# Mutating a minibinder against A-type ATP synthase subunit D

The target was A-type ATP synthase subunit D from Saccharolobus islandicus: MSQKVLPTKINLIQFRRQLRLITVIKRLLENKREVLLLYLRTYASEYEKIYNEVNEEMKKVYESYLQAVASEGISNIEEIALSQKPSLEVSSSIKVIFGVKVPTIKLDKSTIPPKPFSDVETSPYLSESYEEMTEALNKIIELVELESTIRSLVSELRKTQRLINSIDNYILPFYRGSIKFIKQILEDRQREEFSRLKIIRRILQRRRESGSG

The starting minibinder was: MSEFSKEEKKKMKKVYKKLKKYAKKLIKEGKSPLEILKKLRKKAEEEAKKEGLSEAAAEITLMLAHKAVAKELDQ

This is the structural model for those sequences.
Amino acid sequence: MSQKVLPTKINLIQFRRQLRLITVIKRLLENKREVLLLYLRTYASEYEKIYNEVNEEMKKVYESYLQAVASEGISNIEEIALSQKPSLEVSSSIKVIFGVKVPTIKLDKSTIPPKPFSDVETSPYLSESYEEMTEALNKIIELVELESTIRSLVSELRKTQRLINSIDNYILPFYRGSIKFIKQILEDRQREEFSRLKIIRRILQRRRESGSG
Amino acid sequence: MSEFSKEEKKKMKKVYKKLKKYAKKLIKEGKSPLEILKKLRKKAEEEAKKEGLSEAAAEITLMLAHKAVAKELDQ
């Protein structure tokens, strides 16, 4: 906090330049904060919408599944599930915008397994449940995308606010205080020089008045 | 902003005006706020590349365009 500052005209000019630069940087951070808040509001609203849609789809999935269990017995359904190999593949890429990681997550639709049972051999409720889950899966992927982006937005917003606070509470006061200190010292030196010149002038006038010759 | 050349600042202003016009078009078409943000970013990348803006200049230009969109969406 306490720092040694040399009271020179060169340092005054340098500190004024730094103060202007810091002010520009703060303005950019404040603009970034406003954009991050816009992104956060927008993504949060979309998350809530997709979350509600997923919940409604999953209700349909569970209702159809429970009817399938009532019709087929849980043992038969578990046997079908156990015969299946995990096949779903998800790819992701990340873009960085204003320091925020914004993932794009894509389900490879070719890895969605075909229905592992025949409509002739099984209950239509299981087929219905399978189809409803397939539709829900895309929205679930979207929800993961949105959640990841929201987490990154909150993190970057906190970081941005901490930087603004650091500038306001420590960096700006330091430069403003240093500039004031240097100005005062330089002004005091100027007053001393003026006083010294007044004394010299009086001495020269006395010599002229008494020594005129 | 004082670190950018006069010619780069002119290019930034040109891109900013195009982005603002494009954003107003998307708002008039009734696009969702998220769709507007995504499309505006893509447009900004295209225009910045076309004008030869530095990465820093392009990012600042987009940030200002997004800020202008925020004000219009709140209106």

All structures and effects on binding were computed rather than measured.

Round 1. The verdict on L34N was sharply reduced predicted binding. Leu34, on the binder's second helix, had rested against the target's Thr42, Tyr43 and Glu46. With asparagine there, the binder could not be placed reliably, which suggested that a small polar amide was a poor substitute for a hydrophobic side chain. The starting design stayed.

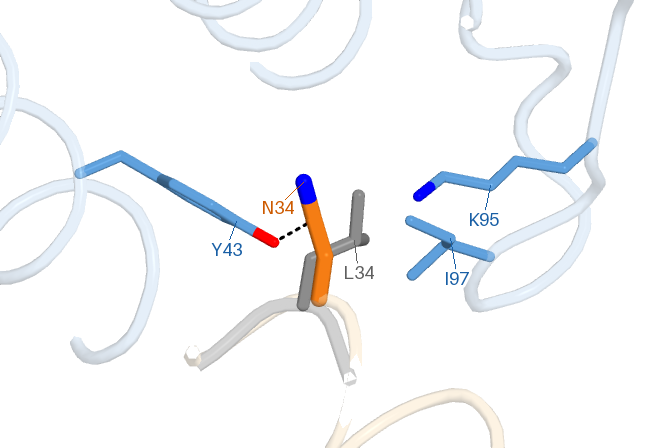
L34N, with the old binder overlaid on the new pose, the old side chain gray, the new one orange, and target Tyr43, Lys95 and Ile97 blue. These views use one predicted model apiece and draw its polar contacts as dashes; the text counts only contacts that most of the models share.

Round 2. Consider S2L, P33V and R41N, which together worsened predicted binding. Binder Ser2 had made no lasting contact, Pro33 had grazed target Thr42, and binder Arg41 had lain against target Lys95 and Ile97. The mutant had no dependable pose to explain the loss, and it was dropped.

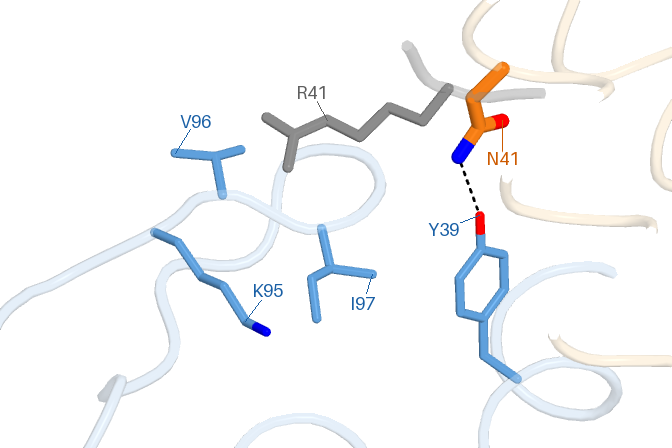
R41N beside target Tyr39, Lys95, Val96 and Ile97.

Round 3. It seemed that E3D with L34Y left predicted affinity slightly higher. Binder Tyr34 kept leucine's contacts with target Tyr43 and Glu46 and exchanged Thr42 for Leu146. Binder Asp3 made no steady contact, while Met1 found target Leu28. The ring's longer reach plausibly helped, though it was not tested alone. Both mutations entered the best design so far.

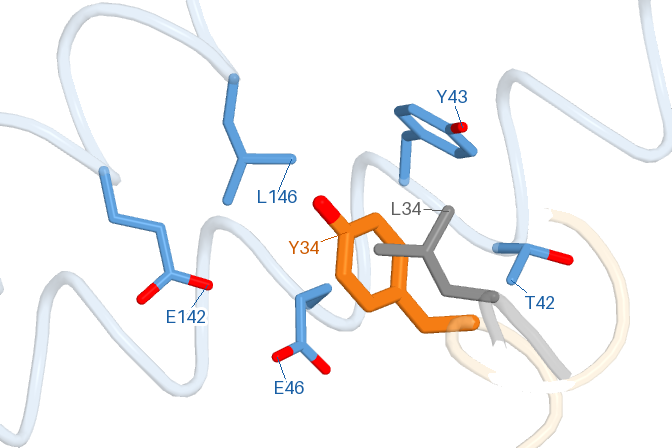
L34Y among target Thr42, Tyr43, Glu46, Glu142 and Leu146.

Round 4. As far as predicted binding went, Y34F with A70K was neutral. Phenylalanine met the same target residues as tyrosine, hinting that the hydroxyl mattered little, and binder Lys70 touched target Leu38 as alanine had. Binder Asp3 gained a salt bridge to target Arg17, but binder Lys67 lost its bridge to target Glu34. The pair was set aside.

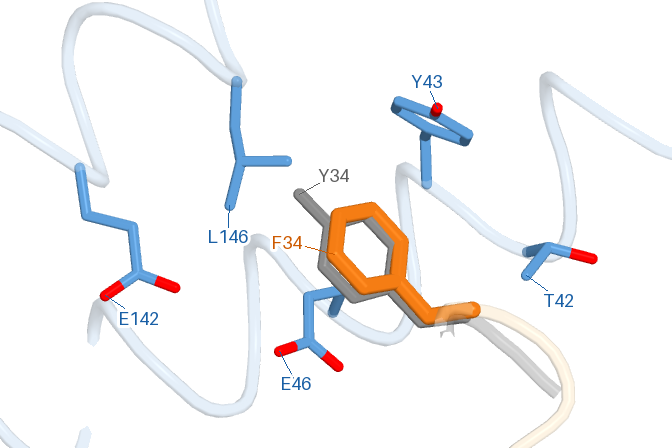
Y34F among target Thr42, Tyr43, Glu46, Glu142 and Leu146.

Round 5. The verdict on S2L, R41N and H66A was greatly improved predicted binding. Binder Arg41 had hydrogen-bonded to target Tyr43 but sat near the likewise positive Lys95. Asn41 removed that likely repulsion, kept touching target Ile97, and hydrogen-bonded to the backbone of Val96 and Phe98, a job suited to an amide that both donates and accepts. Binder Leu2 added hydrophobic contact with target Leu21 and Val24. Binder Ala66 kept target Val35 but gave up histidine's contacts with Tyr39 and Phe98, and binder Glu59 left target Phe98 for a salt bridge with Lys32. All three mutations were kept and shared the credit, since S2L and R41N had fared poorly in different company in round 2.

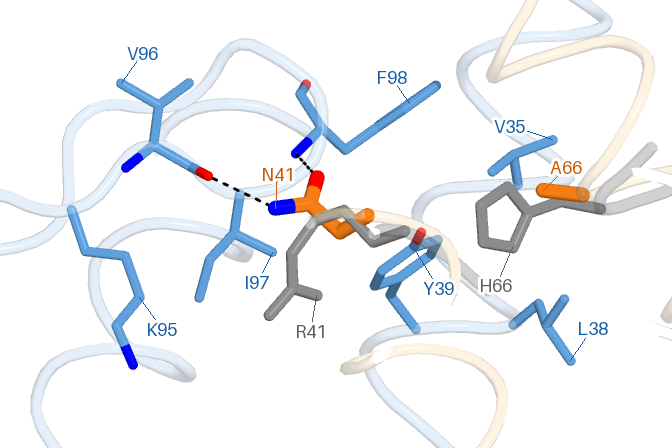
R41N and H66A with target Val35, Tyr39 and Lys95 through Phe98.

Round 6. Consider M1S, I27L and Y34F, which tended to leave modelled binding alone. Neither Ser1 nor Leu27 of the binder engaged the target steadily. Binder Phe34 held tyrosine's contacts and added target Thr42, again suggesting that the ring mattered more than its hydroxyl. None was kept.

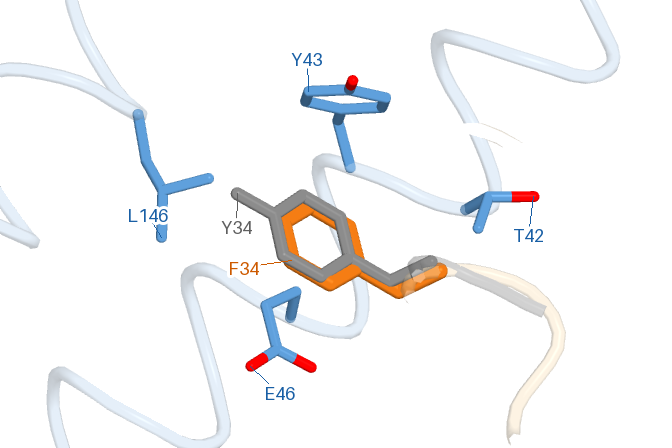
Y34F beside target Thr42, Tyr43, Glu46 and Leu146.

Round 7. It appeared that P33V, Y34F and N41Q left predicted affinity lower. Binder Val33 and Phe34 both settled against target Thr42. Binder Gln41 still bonded to the backbone of target Val96 but lost Phe98 and Ile97, and binder Glu59 lost its salt bridge. Glutamine's extra methylene may have misplaced the amide. The round 5 design stood.

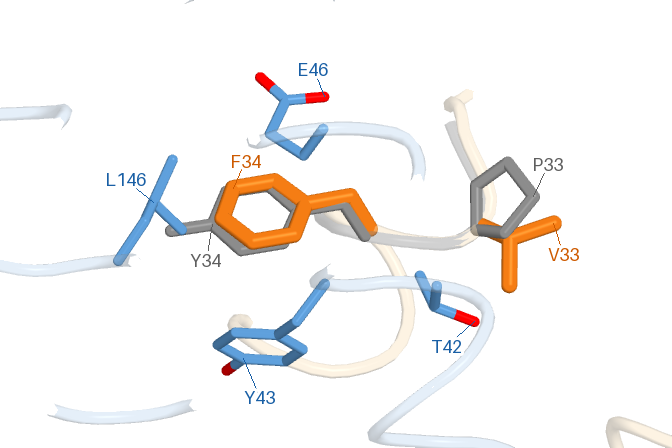
Y34F and P33V near target Thr42, Tyr43, Glu46 and Leu146.

Round 8. For predicted binding, M63Q with A66M was strongly detrimental. On the binder's third helix, Gln63 retained target Asn31, Lys32 and Phe98, even adding a hydrogen bond to the Lys32 backbone, and binder Met66 still met target Val35. However, binder Tyr34 lost target Leu146, and binder Leu37 lost target Leu38. Added polarity at 63 or bulk at 66 may have disturbed the wider fit, and both were discarded.

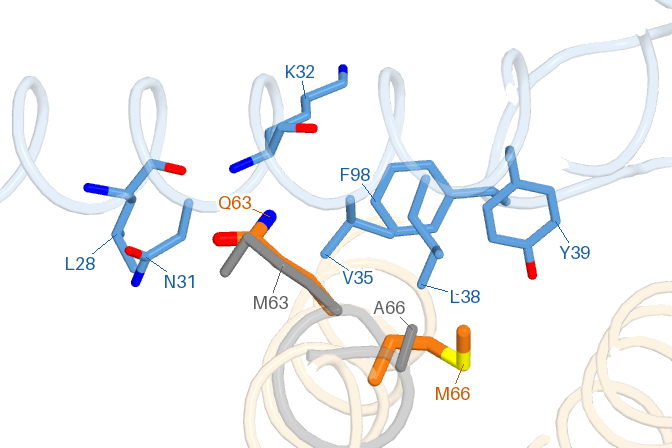
M63Q and A66M with target Asn31, Lys32, Val35 and Phe98.

Round 9. The verdict on L2S, N41K and A66Q was much weaker predicted binding, and no trustworthy pose emerged. Serine offered less hydrophobic surface to target Leu21 and Val24, lysine restored a positive charge near target Lys95, and glutamine needed more room by target Val35. Any of these might have contributed, and all were dropped.

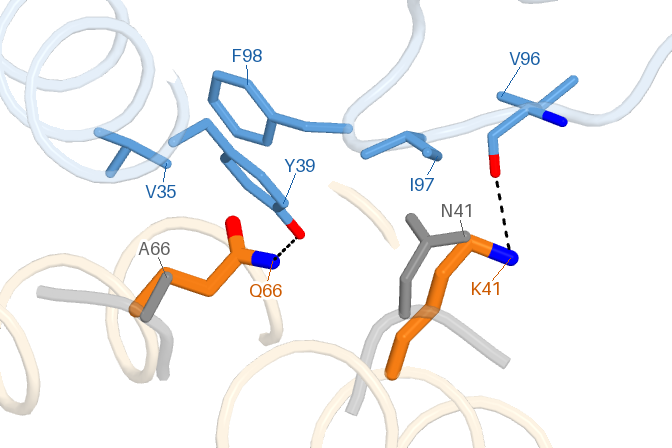
A66Q and N41K with target Val35, Tyr39 and Val96 through Phe98.

Round 10. Consider M1N, Y34F and N41Q, which probably worsened predicted binding. Binder Asn1 found no stable partner, and Phe34 preserved the aromatic contacts. Binder Gln41 touched target Ile97 without asparagine's backbone hydrogen bonds, and binder Glu59 again parted from target Lys32. As in round 7, glutamine was a suspect without being isolated, and nothing was carried forward.

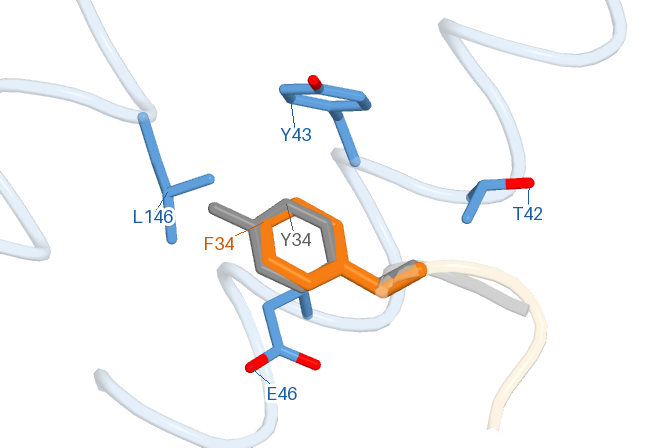
Y34F with target Thr42, Tyr43, Glu46 and Leu146.

Round 11. It seemed that L37I left computed affinity lower. Binder Ile37 met target Leu38, Tyr39 and Thr42 just as leucine had. Yet binder Asn41 traded its backbone hydrogen bonds for a bond to target Tyr39, and binder Glu59 lost its salt bridge. Isoleucine branches closer to the main chain, which may have altered how the helix sat. Leucine stayed.

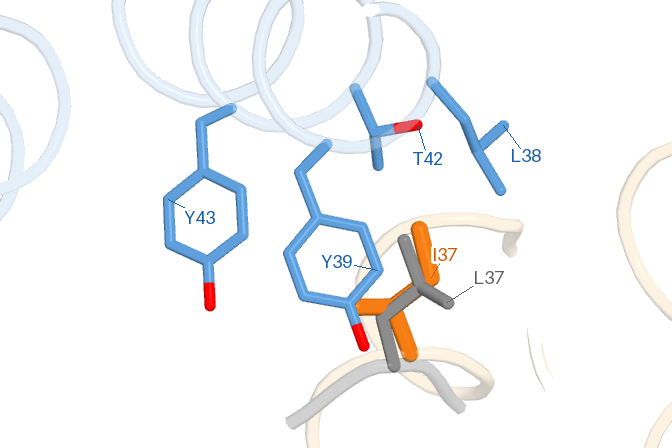
L37I against target Leu38, Tyr39, Thr42 and Tyr43.

Round 12. As far as modelled binding went, Y34V with K67T was severely detrimental, leaving the binder's placement uncertain. Valine presumably lacked the reach to span target Tyr43, Glu46 and Leu146, while short, uncharged threonine could not replace binder Lys67's salt bridge to target Glu34. Both residues also tend to suit helices poorly, and neither was retained.

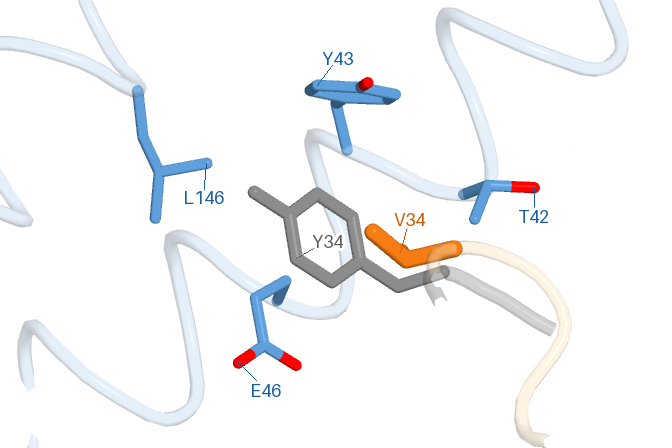
Y34V near target Thr42, Tyr43, Glu46 and Leu146.

Round 13. The verdict on N41D with K67I was a large fall in predicted binding. Binder Asp41 bonded to the backbone of target Phe98 but lost Val96 and Ile97, consistent with a carboxylate's inability to donate hydrogen bonds. Binder Ile67 lay against target Asn31, Glu34 and Val35, without lysine's hydrogen bond to Asn31 or salt bridge to Glu34. Either polar loss could have mattered, and the pair was rejected.

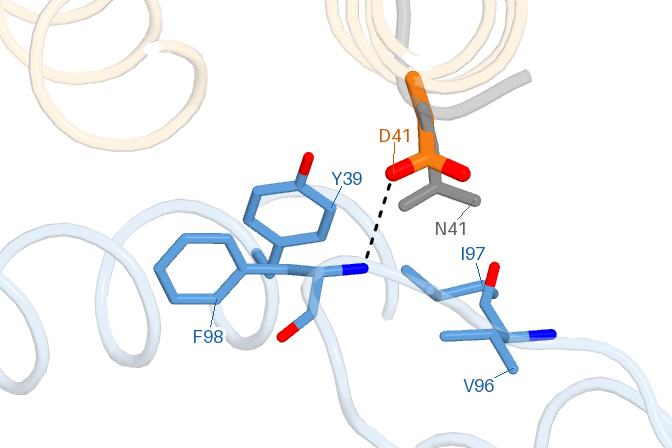
N41D beside target Tyr39, Val96, Ile97 and Phe98.

Round 14. Consider L62H and A70V, which left predicted binding about where it was. Binder His62 kept leucine's contact with target Phe98, and binder Val70 kept alanine's with target Leu38. Binder Asn41 lost its backbone hydrogen bonds at no evident cost, a warning that those bonds alone could not explain the earlier outcomes. Neither mutation was adopted.

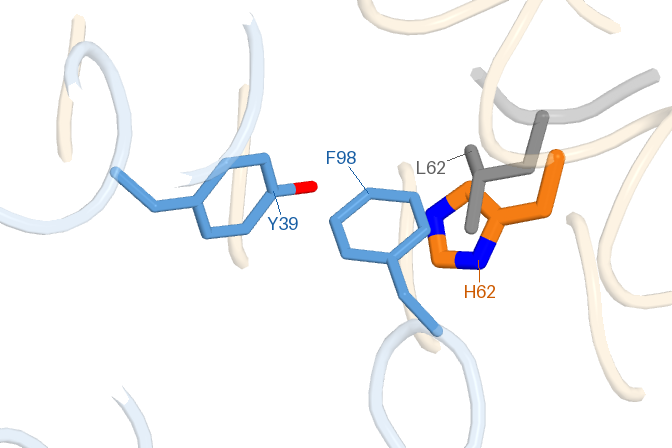
L62H beside target Tyr39 and Phe98.

Round 15. It appeared that A70K left predicted affinity higher. Alanine had touched only target Leu38. Binder Lys70 kept that contact and reached target Glu34 to form a salt bridge, which apparently outweighed the nearby positive charge of the target's own Arg41. In round 4, amid different binder residues, the same lysine had made no such bridge, so its value seemed to depend on context. It joined the best design so far.

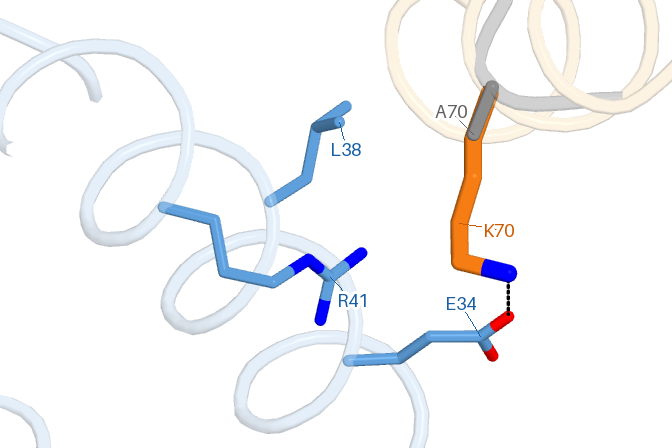
A70K with target Glu34, Leu38 and Arg41.

Round 16. For computed binding, the combination of Y34M, N41W and E59I was highly detrimental. Binder Met34 kept tyrosine's partners. Binder Trp41 spread across target Tyr39, Ile97, Phe98, Val100, Val102 and Leu153 without bonding to the backbone, and binder Ile59 touched target Lys32 with no charge to pair with it. The pose shifted, and binder Met63 lost target Lys32 and Phe98. Tryptophan's bulk may have won local contact at the expense of the overall fit. The round 15 design remained.

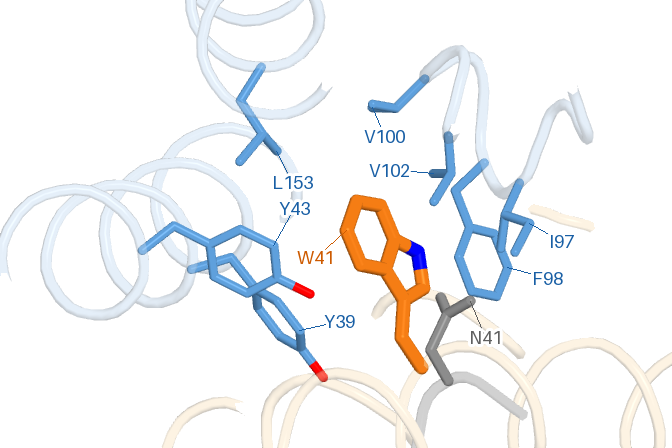
N41W among target Tyr39, Ile97, Phe98, Val100, Val102 and Leu153.

Round 17. The verdict on N41G, E59M and A66H was greatly reduced predicted binding. Binder Gly41 merely brushed target Tyr39 and Ile97, and binder Met59 replaced a salt bridge with uncharged contacts to target Lys32, Phe98 and Gly99. Binder His66 regained its hydrogen bond to target Tyr39, apparently too little compensation. Glycine may also have loosened the helix. All three were dropped.

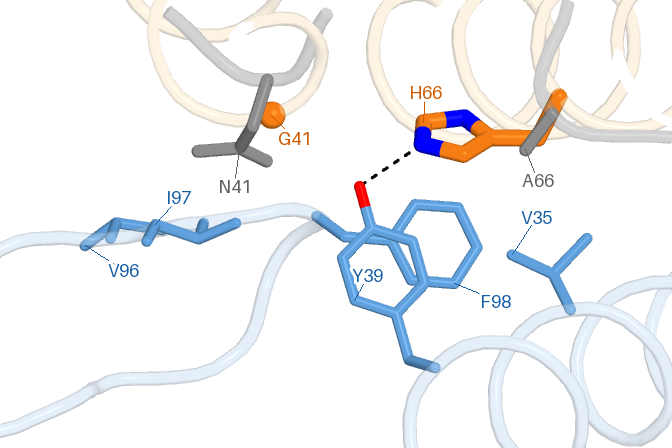
A66H and N41G with target Val35, Tyr39 and Val96 through Phe98.

Round 18. Consider A68N, which left predicted binding essentially unchanged. Neither alanine nor asparagine at this spot on the binder's third helix held a steady contact with the target, which probably explained the indifference. Alanine was retained.

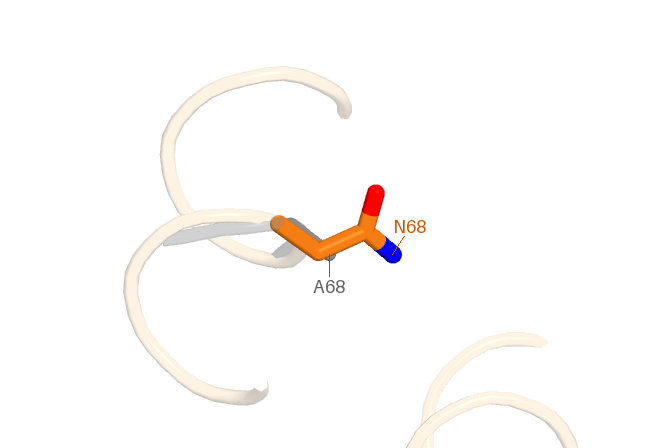
A68N, with no target residue close enough to be drawn.

The best design overall came from round 15, carried S2L, E3D, L34Y, R41N, H66A and A70K, and was predicted to bind far better than the start, with a confidently modelled interface: MLDFSKEEKKKMKKVYKKLKKYAKKLIKEGKSPYEILKKLNKKAEEEAKKEGLSEAAAEITLMLAAKAVKKELDQ

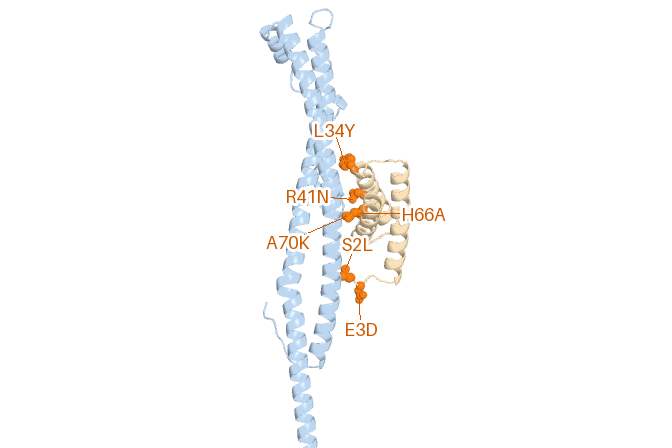
The final complex, with the target pale blue, the binder pale orange and side chains that differ from the start as orange spheres.

On the binder's second helix, the predictions favored a large hydrophobic side chain at 34, with tyrosine and phenylalanine apparently interchangeable against target Tyr43, Glu46 and Leu146. They preferred leucine to isoleucine at binder position 37, against target Leu38, Tyr39 and Thr42. At binder position 41 they favored asparagine, a short neutral amide able to meet the backbone of target Val96 and Phe98.

On the third helix, they favored binder Met63 against target Asn31, Lys32 and Phe98, and a small binder Ala66 against target Val35. Complementary charges flanked these, with binder Glu59 facing target Lys32, and binder Lys67 and Lys70 facing target Glu34. Binder Leu2 supplied a further hydrophobic contact, while positions 1, 27, 62 and 68 tolerated at least some change.

The predictions argued against small side chains at binder position 34, replacing the asparagine at 41, enlarging 66, and removing the charges at 59 or 67, although most of those warnings came from mutations tested in combination.